# Tuning an antibody against a heavy metal transporter

The starting design is an antibody Fv, a pair of heavy and light variable domains. Its target is a heavy metal transporter from Actinomycetes, or possibly one domain of it.

Target sequence: MSTQTFHATGLTCGHCASAVQEELTALDGVEGAEVTVVKDGASTIVVTTVRDLGQDEVSAALDEAGGYELVTPLGA

Starting design: VH: QVQLQQSAAELARPGASVKMSCKASGYTSTDYGFHWVKQRPGQGLEWIGYIIPSYGVAEYNQNFKDKTTLTADKSSSTAYMQLNSLTSEDSAVYYCARRDDDGEEIYWGQGTLVTVSA VL: DIVLTQSPASLAVSLGQRATISCRASESLSFGGENDLNWFQQTPGQPPKLLIYGASNLASGVPARFSGSGSGTDFSLNIHPMEEDDTAMYFCQQDFTVQETFGGGTKLEIK

All structures and binding outcomes here come from computation, and no measurement has confirmed them. Numbering runs sequentially along each chain. Residues marked heavy or light are the antibody's, and all others are the target's.

The Fv sits over the target loop from V38 to A42. Heavy G33, H35, Y50 and R99 surround D40, while light D36 and D95 form salt bridges with K39. To one side, heavy CDR2 reaches T9 and the stretch from V71 to L74. To the other, the light chain covers G10, T12, C13 and the helical G14 and H15. Each step modifies the baseline, the best design so far.

## 1. Light 31 and 98

The light chain takes F to Y at position 31 and V to H at position 98. Light F31 rests against G14 and H15, and light V98 against G10 and T12. Does this damage binding?

It doesn't; predicted binding is stable. Light Y31 adds a hydrogen bond to S18, and light H98 trades T12 for a hydrogen bond to the G66 backbone. Heavy Y50 and I52 lose touch with D40, so gains and losses may cancel. The baseline stays.

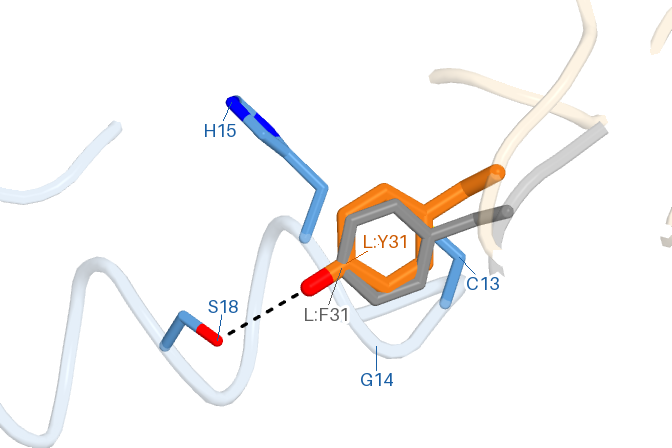
F to Y at light 31 beside C13, G14, H15 and S18, with the old side chain gray, the new one orange and target residues blue. Here and below, any dashes link polar atoms that lie close in one sampled model; the text counts only contacts that most of the models share.

## 2. Heavy 54 and light 31

Now F to Y at light 31, over G14 and H15, comes with S to A at heavy 54, whose backbone hydrogen-bonds to that of L74. Is this the better binder?

No, it is predicted to be comparable, and neither change is kept. Light Y31 again reaches S18, while light F96 loses C13. Heavy A54 retains the L74 bond, which needs no serine hydroxyl.

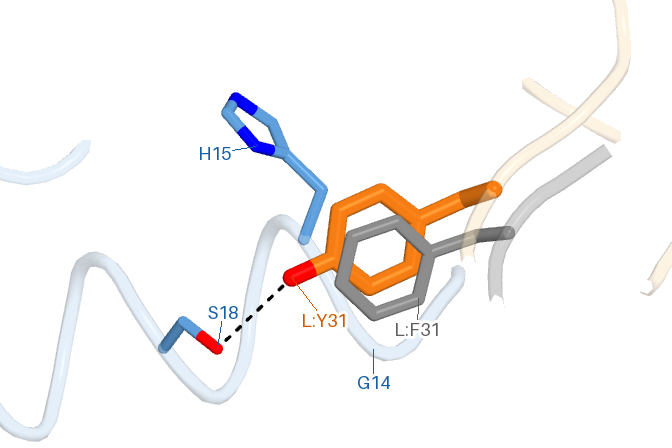
F to Y at light 31, with G14, H15 and S18.

## 3. Heavy 53 and 54

Take P to I at heavy 53, which grazes L74, and S to H at heavy 54, backbone-bonded to the same residue. Does binding get worse or better?

Worse, the prediction says, and no reliable pose emerges. Losing proline's rigidity or adding bulk might distort this turn, but the changes cannot be separated. Both are dropped.

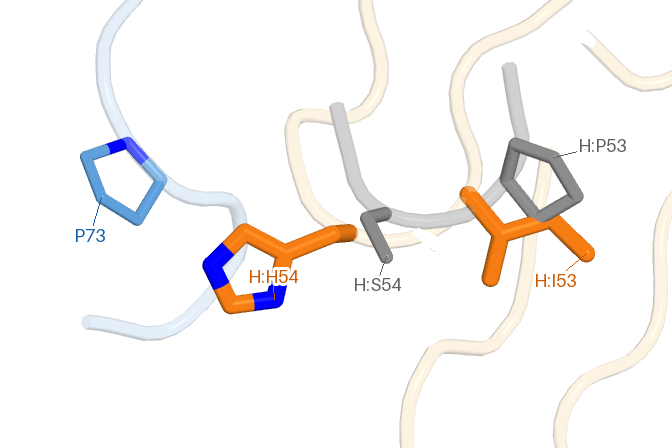
P to I at heavy 53 and S to H at heavy 54, near P73.

## 4. Heavy 57 and light 31

Both side chains grow here: V to I at heavy 57, against T9, and F to W at light 31, against G14 and H15. Does binding suffer?

It is predicted to, so the baseline stands. The model cannot place the complex with confidence. Crowding at either site is plausible, though there are no contacts to check.

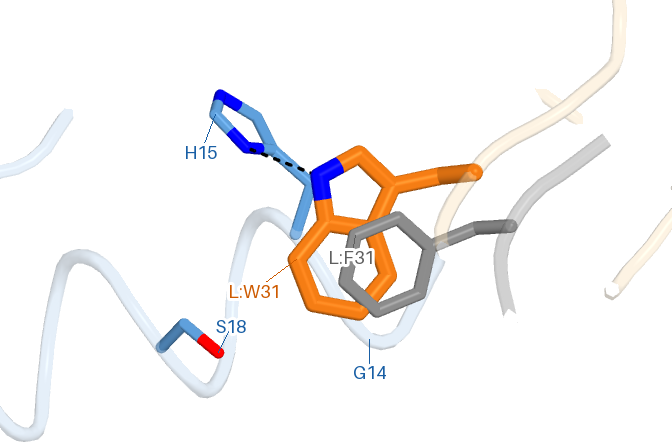
F to W at light 31, with G14, H15 and S18.

## 5. Light 31 and 100

This step joins F to Y at light 31, beside G14 and H15, with E to Y at light 100, which has no lasting target contact. Is the variant predicted to bind better?

Yes, far better, and it becomes the baseline. Light Y31 hydrogen-bonds to S18 and light Y100 to D40. Heavy E59 gains a hydrogen bond to T9 and heavy V57 meets V71, while light V98 leaves T12 and heavy I52 leaves D40.

Replacing an acid near the acidic D40 with a hydrogen-bond donor plausibly turns repulsion into attraction. That change is never tested alone, however, so the gain belongs to the pair.

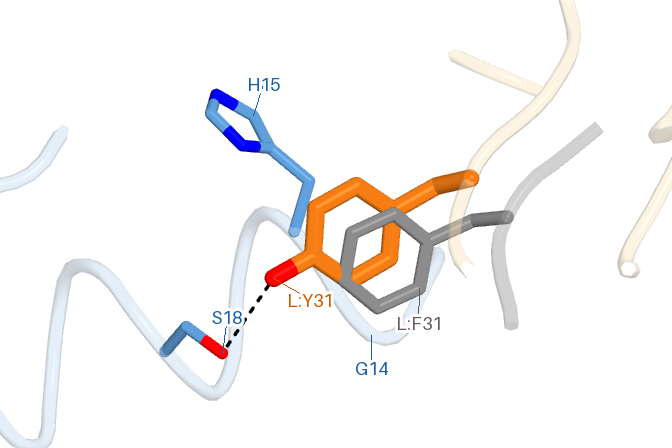
F to Y at light 31, alongside G14, H15 and S18.

## 6. Light 98

What about V to H at light 98 by itself, where the valine now touches only G10? Which way does binding move?

Most likely neither way, by the prediction, and valine stays. The histidine keeps G10 and bonds to the G66 backbone, but heavy E59 loses its bond to T9, perhaps an even trade.

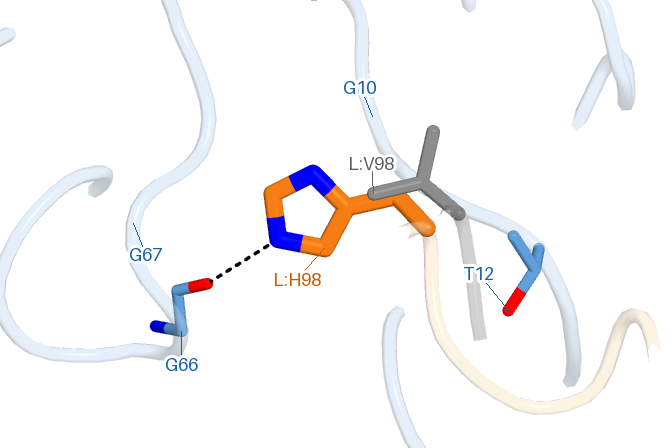
V to H at light 98, with G10, T12, G66 and G67.

## 7. Light 31

Light Y31 lies against G14 and H15 and hydrogen-bonds to S18. Does Y to M at position 31 harm binding?

It does; predicted binding falls, and tyrosine stays. Methionine holds only H15, and light F96 and D95 lose contacts with C13 and K39. A flat ring probably covers the exposed helix backbone at G14 better than a flexible chain can.

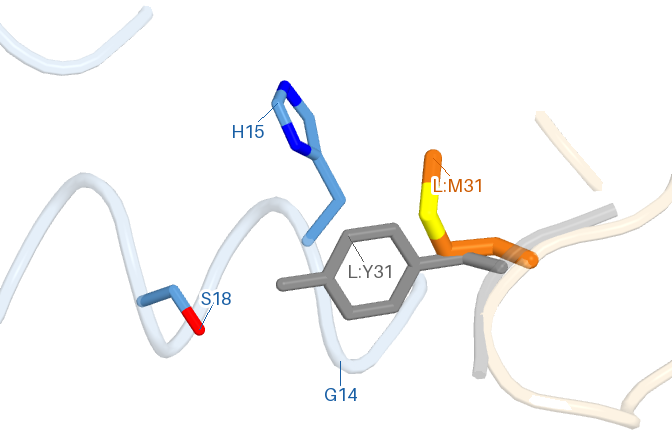
Y to M at light 31, with G14, H15 and S18.

## 8. Heavy 33 and light 31

Consider G to R at heavy 33, which shares a backbone hydrogen bond with D40, and Y to T at light 31, which contacts G14, H15 and S18. Is this a stronger binder?

No, it is predicted to be far worse, with no dependable pose, and is discarded. Arginine might seem to suit D40, but there may be no room for it. Threonine also gives up the ring, so either change could be responsible.

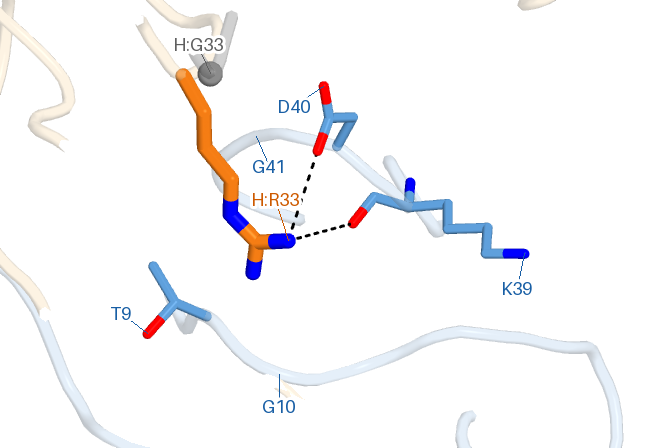
G to R at heavy 33, with T9, G10, K39, D40 and G41.

## 9. Heavy 32 and 52

Next come Y to K at heavy 32, which leans on V38, and I to V at heavy 52, which leans on G41. Better or worse?

Far worse, as modelled, so neither is kept. Heavy V52 still meets G41, but heavy K32 only skims V38, K39 and D40. Lost hydrophobic contact and a positive charge near K39 may hurt, although the shorter valine could contribute too.

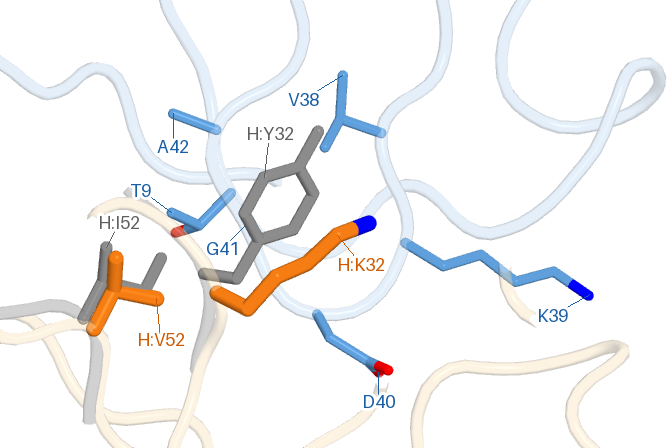
Y to K at heavy 32 and I to V at heavy 52, with T9 and the loop from V38 to A42.

## 10. Heavy 99

Heavy R99 lies along K39 and forms a salt bridge with D40. Does R to K at position 99, which preserves the charge, weaken binding?

It does in the prediction, and arginine remains. Lysine keeps the salt bridge but loses K39. Arginine's broad, flat tip seems to supply a fit that charge alone cannot.

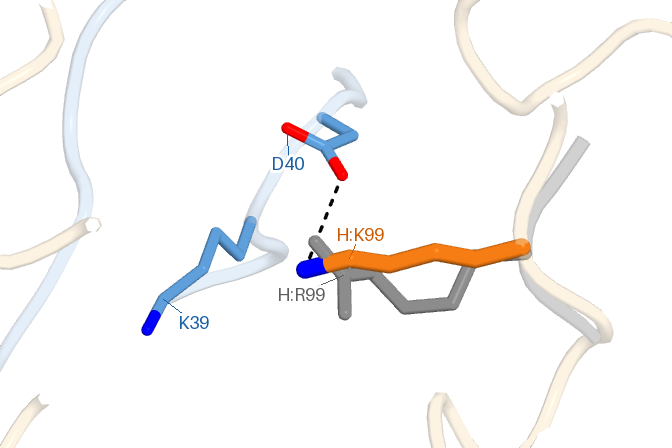
R to K at heavy 99, with K39 and D40.

## 11. Light 31

Y to A at light 31 removes the ring that contacts G14, H15 and S18. Is the result predicted to bind better?

No, worse, and the baseline holds. Alanine scarcely reaches H15, and hydrogen bonds from heavy E59 to T9 and light D95 to K39 disappear. The ring may help steady the wider interface.

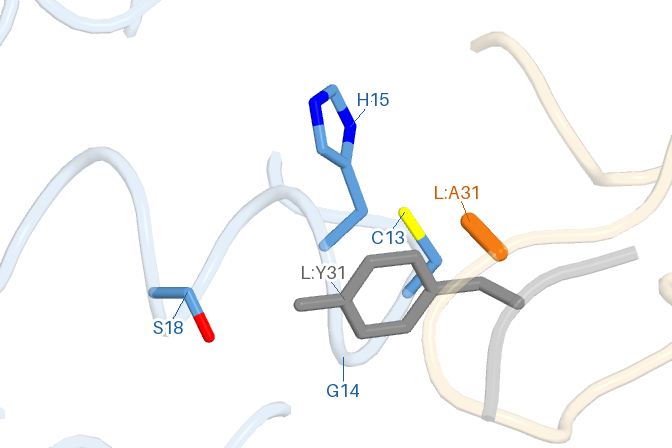
Y to A at light 31, with C13, G14, H15 and S18.

## 12. Light 95

Light D95 engages K39 through close contact, a salt bridge and a backbone hydrogen bond. Which way does D to G at position 95 move binding?

Toward weaker predicted binding, so aspartate stays. Only the backbone bond survives, which suggests that K39 needs the acidic side chain even with light D36 nearby.

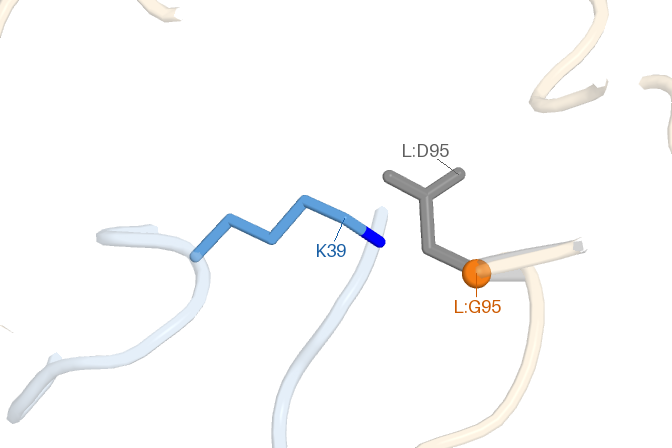
D to G at light 95, with K39.

## 13. Heavy 56 and light 31

Here G to E at heavy 56, which brushes L74, accompanies Y to M at light 31, the ring beside G14, H15 and S18. Is binding damaged?

It is predicted to suffer greatly, and both changes are dropped. Light M31 again holds only H15, while heavy E56 still just brushes L74. The loss exceeds that of methionine alone in step 7, so glutamate apparently adds a cost, perhaps by straining a turn suited to glycine.

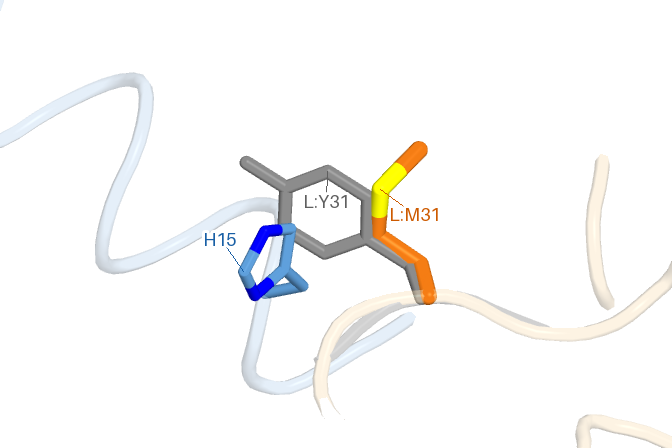
Y to M at light 31 beside H15, with the old binder laid onto the new pose.

## 14. Heavy 33 and 52

Suppose we make G to L at heavy 33, backbone-bonded to D40, and I to Y at heavy 52, against G41. Do larger side chains make a better binder?

No, a worse one is predicted, and the baseline is unchanged. Heavy L33 keeps the bond and presses against D40, while heavy Y52 adds T9 and A42. But heavy Y50 loses D40, heavy Y32 loses V38, and heavy R99 brings its positive charge close to K39. The added bulk seems to displace useful contacts.

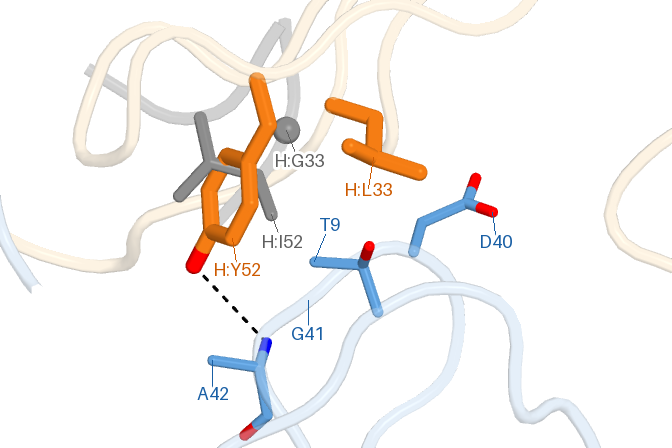
G to L at heavy 33 and I to Y at heavy 52, with T9, D40, G41 and A42.

## 15. Heavy 32 and light 96

Try Y to M at heavy 32, against V38, with F to Y at light 96, which touches C13 and bonds through its backbone to T12. Worse or better?

Better, according to the prediction, and both enter the baseline. Each new residue keeps its predecessor's contacts, and light Y100 now touches T12. These small differences neither explain the gain well nor show which change supplies it.

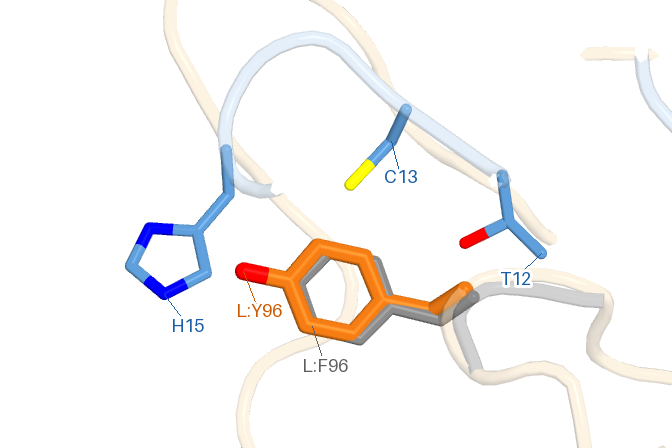
F to Y at light 96, with T12, C13 and H15.

## 16. Heavy 50

The ring of heavy Y50 sits against D40. Does Y to S at position 50, which still offers a hydroxyl, impair binding?

It does, severely, in the model, so tyrosine stays. Serine makes no stable contact and the pose shifts, parting heavy V57 from V71 and light Y100 from T12. The ring probably walls in D40 and helps orient the target.

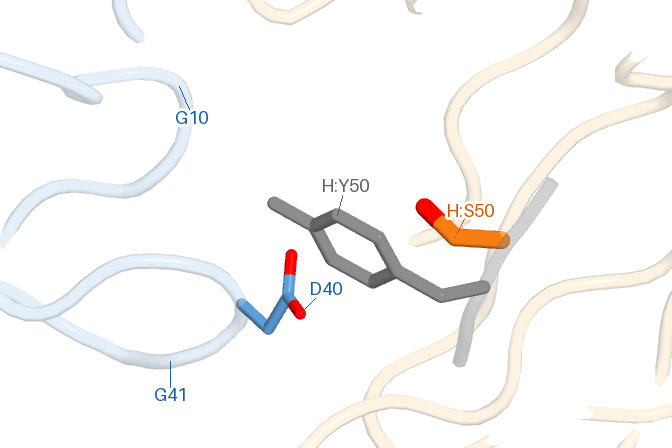
Y to S at heavy 50, with G10, D40 and G41.

## 17. Heavy 57

Heavy V57 touches V71. Is the variant with V to A at position 57 the better binder?

Yes, it is predicted to be better, and it becomes the baseline. Alanine still meets V71. Heavy Y55 now reaches H7, and heavy E59 settles against T9 and bonds to the G10 backbone, though light Y100 leaves T12. A smaller side chain may let its neighbours approach more closely.

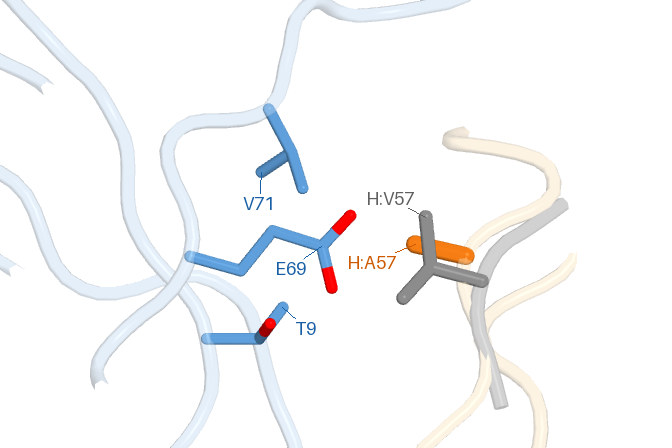
V to A at heavy 57, with T9, E69 and V71.

## 18. Light 31

In this baseline, light Y31 covers G14 and H15 without bonding to S18. Does Y to M at position 31 now help or hurt?

It hurts predicted binding again and is not kept. Methionine loses G14, and heavy R99 fits less closely against K39 and D40. This suggests that the ring matters apart from its hydroxyl.

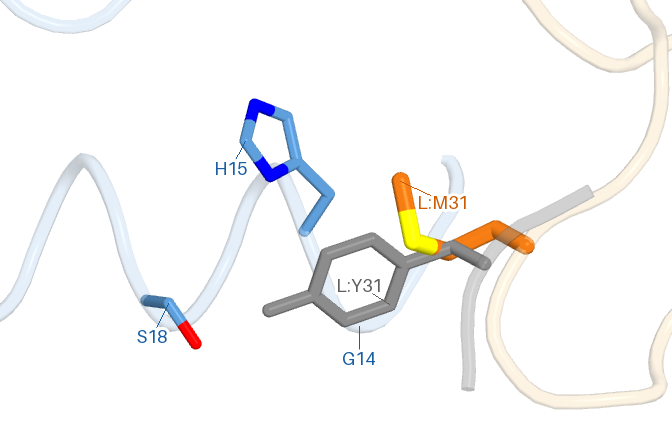
Y to M at light 31, next to G14, H15 and S18.

## What this target wants

The best design comes from step 17 and is predicted to bind far better than the start, with a confidently modelled interface. It carries heavy M32 and A57 and light Y31, Y96 and Y100.

Final design: VH: QVQLQQSAAELARPGASVKMSCKASGYTSTDMGFHWVKQRPGQGLEWIGYIIPSYGAAEYNQNFKDKTTLTADKSSSTAYMQLNSLTSEDSAVYYCARRDDDGEEIYWGQGTLVTVSA VL: DIVLTQSPASLAVSLGQRATISCRASESLSYGGENDLNWFQQTPGQPPKLLIYGASNLASGVPARFSGSGSGTDFSLNIHPMEEDDTAMYFCQQDYTVQYTFGGGTKLEIK

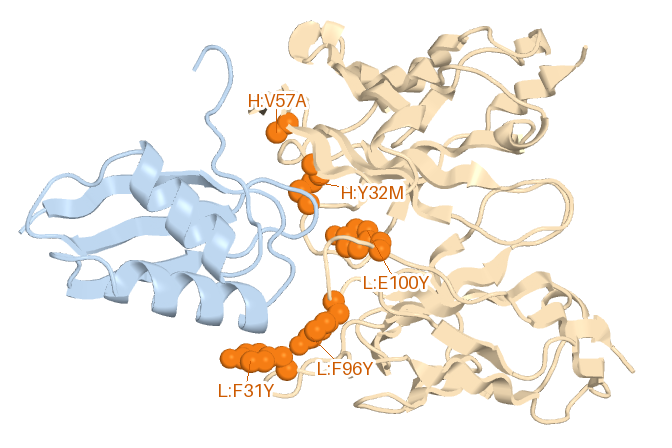
The final complex, with the target pale blue, the binder pale orange and side chains that differ from the start as orange spheres.

The predictions favor a close-fitting socket for K39 and D40. Around D40, that means glycine at heavy 33, the ring of heavy Y50, arginine at heavy 99 and hydrogen-bond donors at heavy H35 (never varied) and light Y100. K39 wants acidic partners, supplied by light D95 and the untested light D36.

On the flanks, they favor a tyrosine ring at light 31 over G14 and H15, and a small side chain at heavy 57, with heavy Y55 and E59 close to the target. Heavy M32 and light Y96 are supported only as a pair. Light 98 accepts valine or histidine.

They disfavor removing the rings at light 31 or heavy 50, the acid at light 95, or the arginine at heavy 99. Lysine at heavy 32 and extra bulk at heavy 33 or in heavy CDR2 also look risky, although that evidence comes from paired changes.